Student: The binder covers a mostly helical surface on an HPt domain-containing protein from Desulfatirhabdium butyrativorans.

The target sequence is MDFKTIAGNLGLDEEDIVEVAQLFIQTAPGELEKLAQAQRNMDAKLAAEAAHSIKGSSSTLGLDETAKLAQIVVKQGREKDLEGLKSSLPRLIQELQHTVASLSQQIKDRTG

The starting minibinder is HLTPEEKAENAKKVIELLKQVSALSKEQFKDYDAAVKAGKPEAVKDQLEIALLMIEKMVEKAEELLDPKEADLVKTMKENYKDLEELKKKV

This is the structural model for those sequences.
Amino acid sequence: MDFKTIAGNLGLDEEDIVEVAQLFIQTAPGELEKLAQAQRNMDAKLAAEAAHSIKGSSSTLGLDETAKLAQIVVKQGREKDLEGLKSSLPRLIQELQHTVASLSQQIKDRTG
Amino acid sequence: HLTPEEKAENAKKVIELLKQVSALSKEQFKDYDAAVKAGKPEAVKDQLEIALLMIEKMVEKAEELLDPKEADLVKTMKENYKDLEELKKKV
């Protein structure tokens, strides 16, 4: 989803969304590392904690697909559904990486 | 420049978004406050900063677009901002 669409959905200017998105991008490496650790260790609690953080940040920006996958991981982590997490953790990691890459490229295109 | 119809539609969108953000920010406060009380303030620091910045932008836009009759909604958002800002001091 591009910044023009995000801004239009939120009723904000693109410049406002860029500032919030930069902060989201800045935080993403830490969350990705926590998800990777949760996947390696089968750590349902860490998965839920990292996913809850991602859900909050992505919901704030209206990044619905990222937030939806994050909510699935939150639920599965709290329920200790390790079989579900084997599927959902890689999907959330890929989605977050894709979202961050897309937002990062759009910021680069705007600056130049 | 927006037409009168475009301004009215944007105002309607902003009202709905402020209601959603207000509900979300109250939920965020409960989640973040619980993390701080559990001794894990660093786990929510970045999310607090993102939420505070977004609420700031939403309030600025709301003050620009909304009539004074929507003042209660804007006031609620400013109160939510203050609650999260106070929590950030503990993080």

What is that surface like?

Tutor: It has a hydrophobic patch, including Val20, Leu23 and Phe24, bordered by acidic and polar residues. The binder's second helix lies across it, with the first alongside. All structures and outcomes here are computed, and none has been confirmed by experiment.

Student: What does the binder mutation I50T do?

Tutor: It is predicted to destabilize the complex. Ile50 rests against the target's Leu23, Phe24 and Thr27, whereas the threonine variant has no reliable placement. A smaller, polar side chain probably suits this greasy patch poorly.

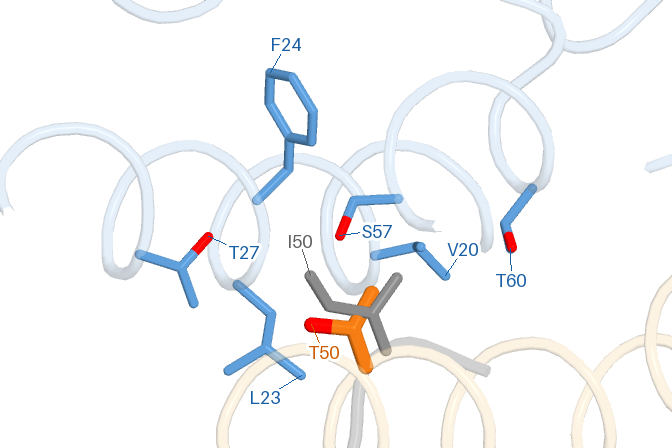
I50T, overlaid on the earlier pose near Leu23, Phe24 and Thr27, with the old side chain gray, the new one orange and target residues blue. In every panel, a dashed line is a polar contact in that particular model; the text counts only contacts that most of the models share.

Student: And L24I, in the first helix?

Tutor: Predicted stability is essentially unchanged. Leu24 lies against the target's Ser59, which isoleucine only grazes, so that contact seems to matter little. Leucine stays.

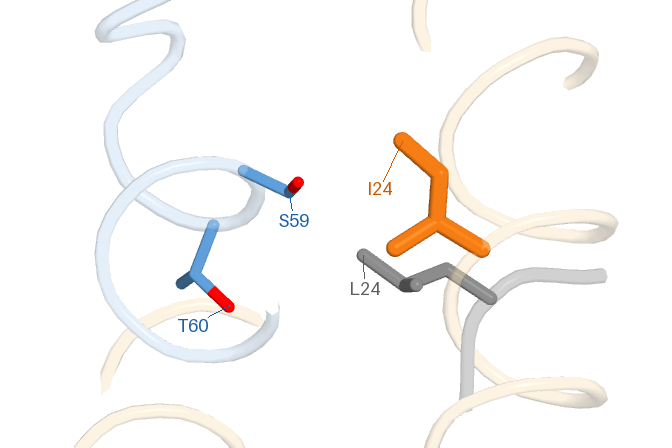
L24I beside the target's Ser59 and Thr60.

Student: What about the same swap at L17I?

Tutor: This one is predicted to stabilize the complex, giving a new best design so far. Both side chains touch the target's Leu10. Elsewhere, binder Tyr32 meets target His52, while binder Asp46 approaches the like-charged target Glu31. The contacts offer no clear explanation.

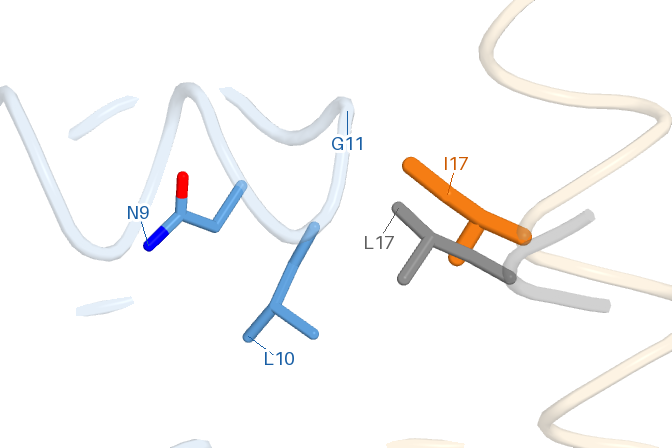
L17I near the target's Asn9, Leu10 and Gly11.

Student: What happens with D46N?

Tutor: The mutation is predicted to stabilize the complex and is carried forward. Asparagine keeps the contact with the target's Thr27 and hydrogen-bonds to its Glu31. Replacing a repelling carboxylate with a similarly sized hydrogen-bond donor likely explains the gain.

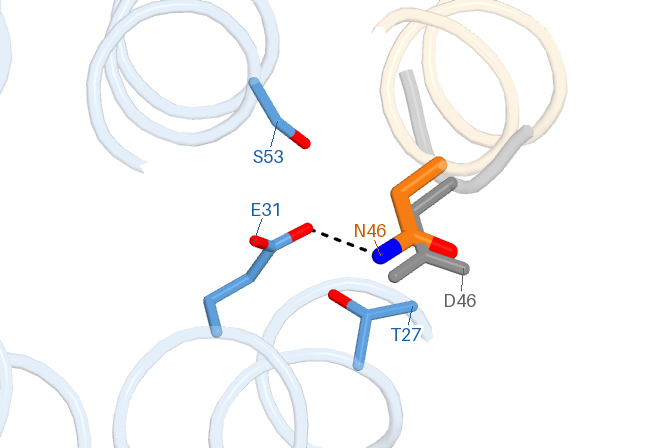
D46N with the target's Thr27, Glu31 and Ser53.

Student: How does I50V fare?

Tutor: Against the best design so far, it is predicted to destabilize the complex. Valine keeps isoleucine's contacts with the target's Leu23, Ser57 and Thr60 but misses Phe24. Being a carbon shorter, it may fill this spot less well here.

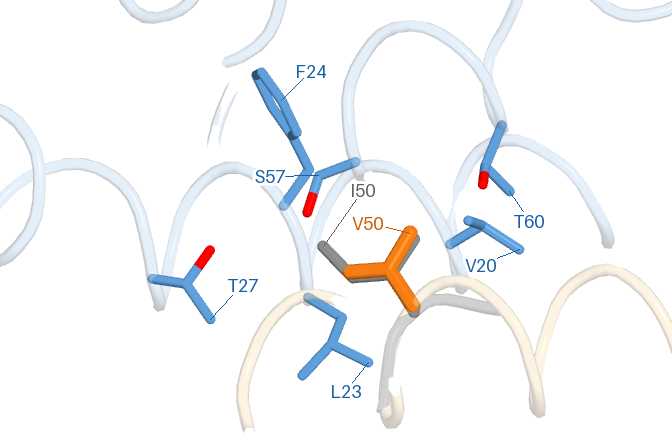
I50V among the target's Leu23, Phe24, Ser57 and Thr60.

Student: And M58W?

Tutor: Tryptophan is predicted to stabilize the complex, and it is kept. Like methionine, it leans on the target's Leu12, but it also hydrogen-bonds to the backbone of Leu10. An indole offers both a broad nonpolar face and an NH donor, which plausibly suits this edge of the site.

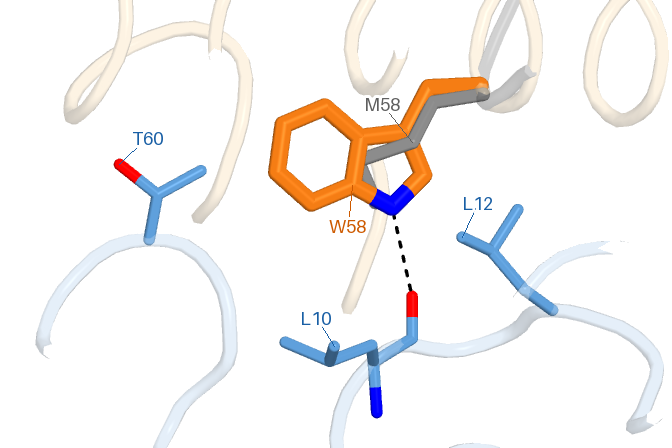
M58W near the target's Leu10 and Leu12.

Student: What does I50V do with Trp58 present?

Tutor: Again it is predicted to destabilize the complex. Contact with the target's Phe24 disappears as before, and although binder Trp58 now nestles against target Leu10, that apparently does not compensate. Ile50 stays.

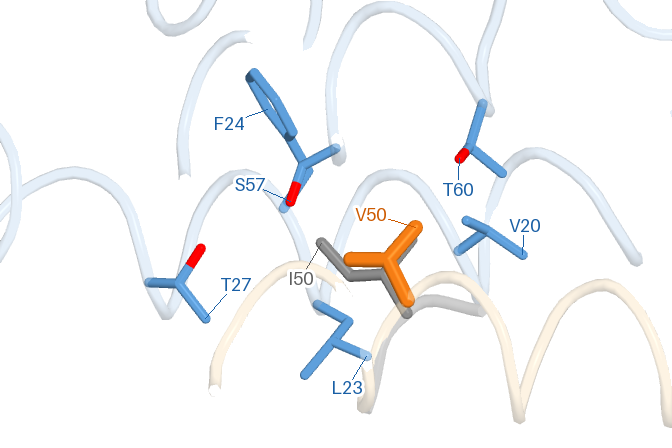
I50V with the target's Leu23, Phe24, Ser57 and Thr60.

Student: Suppose I17Y, Q28S and K61N come together?

Tutor: They are predicted to destabilize the complex greatly. Tyr17 touches the target's Leu10 but loses Gly11, Ser28 lacks glutamine's hydrogen bond to target Thr60, and Asn61 gives up lysine's salt bridge to target Asp13. Any of these losses could contribute, and the variant is dropped.

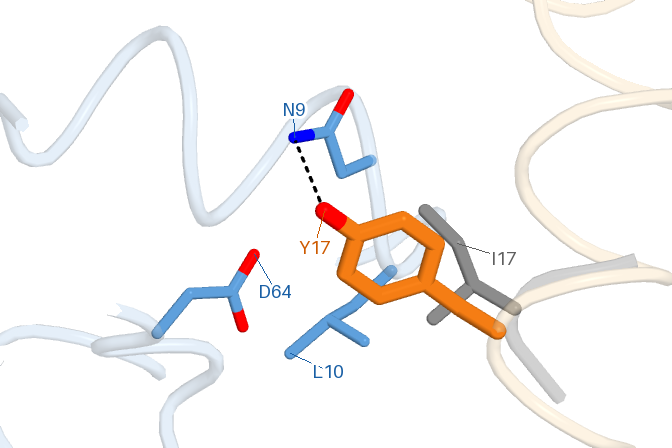
I17Y near the target's Asn9 and Leu10, with the old binder overlaid on the new pose.

Student: What about V36K?

Tutor: It is predicted to stabilize the complex and joins the best design so far. Neither side chain steadily touches the target. Elsewhere, binder Glu27 gains a salt bridge to target Lys55, while hydrogen bonds to the target's Thr60 and His52 vanish. The effect may be indirect, and the contacts leave it unexplained.

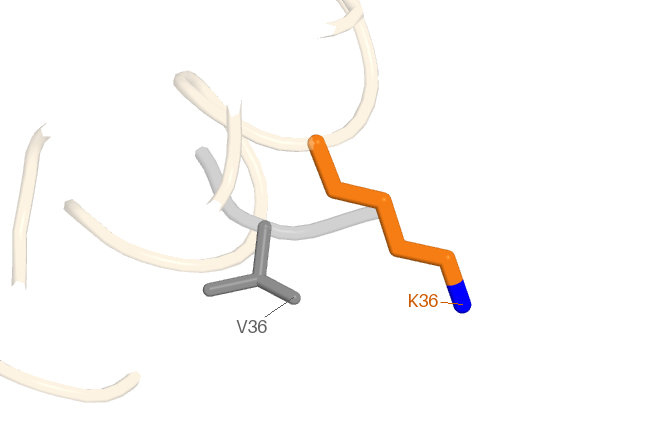
V36K, with the old binder overlaid on the new pose and no target residue close enough to draw.

Student: And I17L, A34E and I50V together?

Tutor: This variant is predicted to stabilize the complex, so all three are retained. Leu17 touches the target's Gly11, where isoleucine no longer had a steady partner. Alanine at 34 only skimmed the target's His52 and Arg78, whereas glutamate hydrogen-bonds to the former and forms a salt bridge with the latter. Val50 again misses target Phe24. The new polar contacts might outweigh that loss, but no mutation can be credited alone.

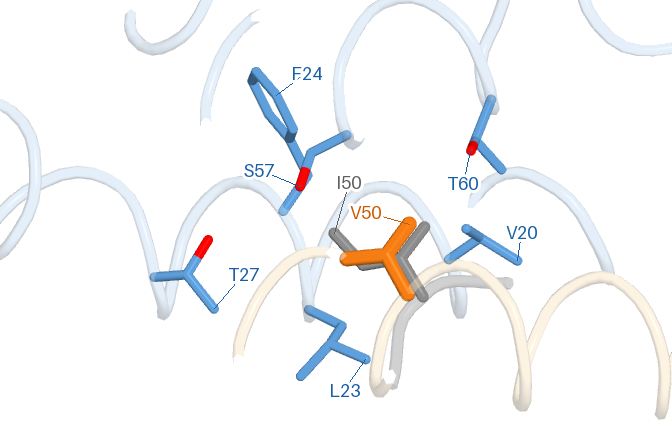
I50V beside the target's Leu23, Phe24 and Thr60.

Student: How about E63D, M77H and Y81W?

Tutor: Together they are predicted to stabilize the complex, making a new best design so far. None of these positions steadily contacts the target, before or after. Binder Lys40 gains a salt bridge to target Glu49, and binder Gln47 replaces Glu34 as a hydrogen-bond partner of target His52. The binder may settle differently, though the cause is unclear.

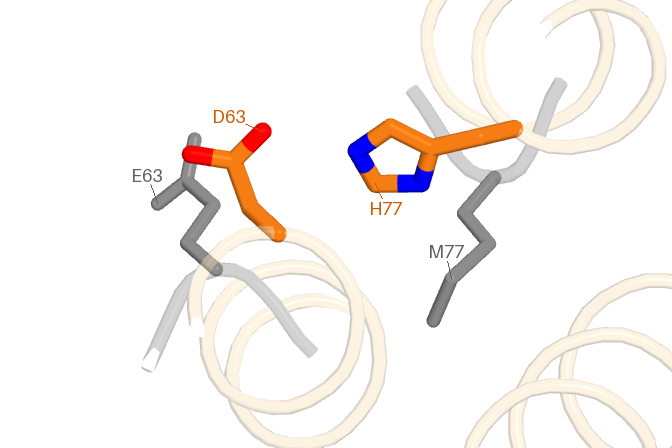
E63D and M77H, with no target residue close enough to draw.

Student: What comes of A43H, E49Y and V50S?

Tutor: The combination is predicted to destabilize the complex severely and is discarded. His43 loses alanine's faint contact with the target's Ser53, and Tyr49 sits more closely against target Leu23 than glutamate did. Ser50 only brushes the target's Leu23, Ser57 and Thr60, and the binder's Lys40 salt bridge disappears. A small polar residue at 50 is a plausible suspect, as with threonine, but it is not isolated here.

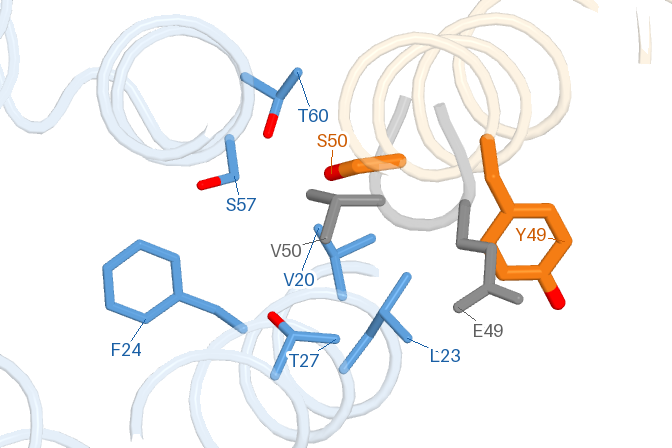
V50S and E49Y near the target's Leu23, Thr27, Ser57 and Thr60.

Student: And K40Q, V50I and K61L?

Tutor: These are predicted to destabilize the complex sharply, with no dependable binding arrangement, so they are not kept. Replacing the lysines removes the charges that paired with the target's Glu49 and Asp13. Since isoleucine beat valine in single comparisons, those lost charges seem likelier culprits, though that remains an inference.

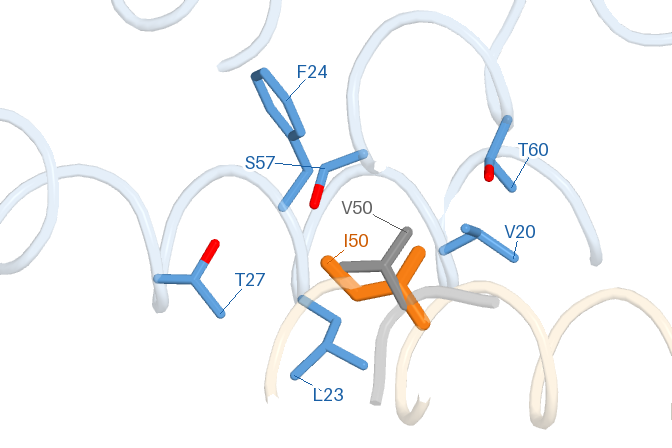
V50I, overlaid on the earlier pose near the target's Leu23, Phe24 and Thr60.

Student: What does E27I do?

Tutor: It leaves predicted stability about where it was. By now binder Glu27 scarcely reaches target Lys55, and isoleucine has no steady partner, so there seems little to lose. Glutamate remains.

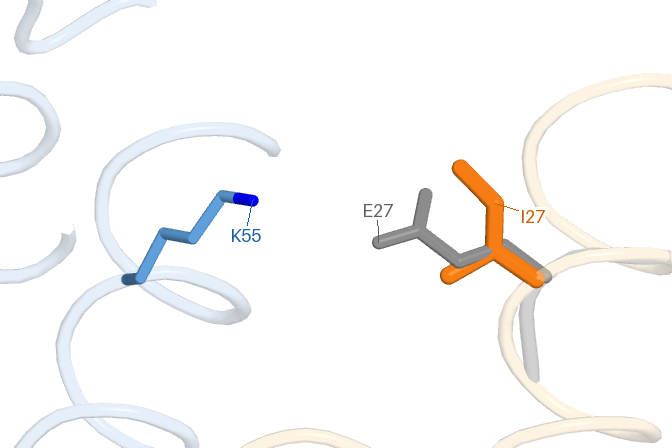
E27I near the target's Lys55.

Student: And D31N?

Tutor: No real change in stability is predicted. Aspartate and asparagine both rest against the target's His52, suggesting that this contact needs no charge. The binder keeps Asp31.

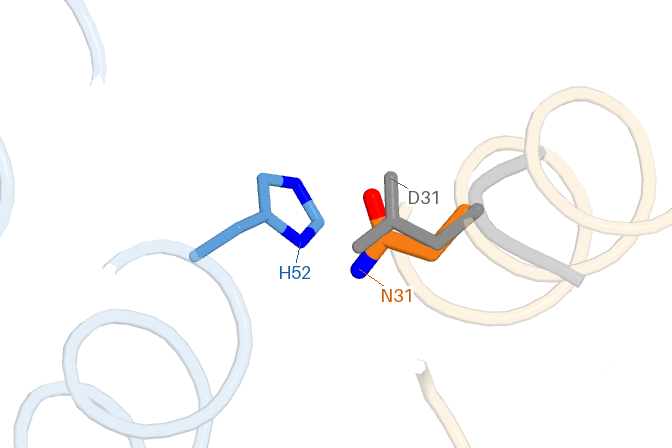
D31N beside the target's His52.

Student: What about Q20I, K40E and W58A?

Tutor: That variant is predicted to destabilize the complex markedly. Ile20 and Ala58 both lose hydrogen bonds to the backbone of target Leu10, although Ile20 does touch that residue. Ala58 hardly reaches target Leu12, which tryptophan covered. Glu40 puts a negative charge beside target Glu49, in place of a salt bridge. All could hurt, but their shares cannot be separated.

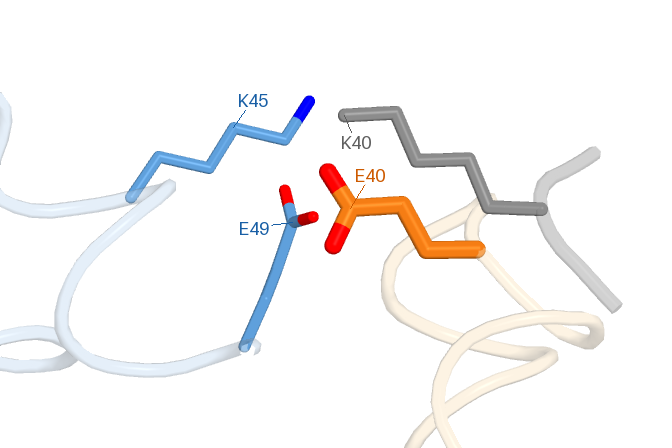
K40E with the target's Lys45 and Glu49.

Student: Which design is best overall?

Tutor: The one completed by E63D, M77H and Y81W, which also carries A34E, V36K, D46N, I50V and M58W. Its complex is predicted to be far more stable than the starting one, with a confidently modelled interface.

Its sequence is HLTPEEKAENAKKVIELLKQVSALSKEQFKDYDEAKKAGKPEAVKNQLEVALLMIEKWVEKADELLDPKEADLVKTHKENWKDLEELKKKV

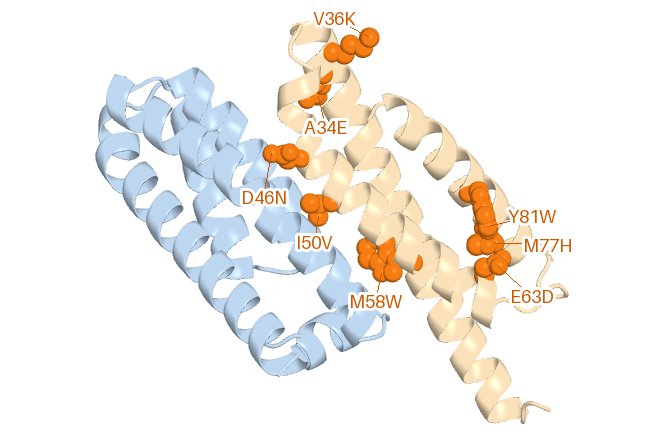
The final complex, with the target pale blue, the binder pale orange and side chains that differ from the start as orange spheres.

Student: So what does this target want from a binder?

Tutor: The predictions favor a hydrophobic stripe on the second helix, with binder positions 50, 53 and 54 covering the target's Val20, Leu23 and Thr60. At 50, isoleucine does better than valine in single comparisons, although the best design has valine. They also favor tryptophan at 58, against the target's Leu10 and Leu12, and asparagine over aspartate at 46, facing target Glu31.

Around that core, the best design pairs Lys40 with target Glu49, Lys57 with target Asp16 and Glu19, and Lys61 with target Asp13. Its Gln20 and Gln47 hydrogen-bond to the target's Leu10 backbone and His52, respectively. These roles are less certain, since none of those residues is changed alone.

The predictions argue against small polar side chains at 50 and negative charge facing the target's acidic rim. More tentatively, they argue against shrinking Trp58 or removing Lys40 or Lys61.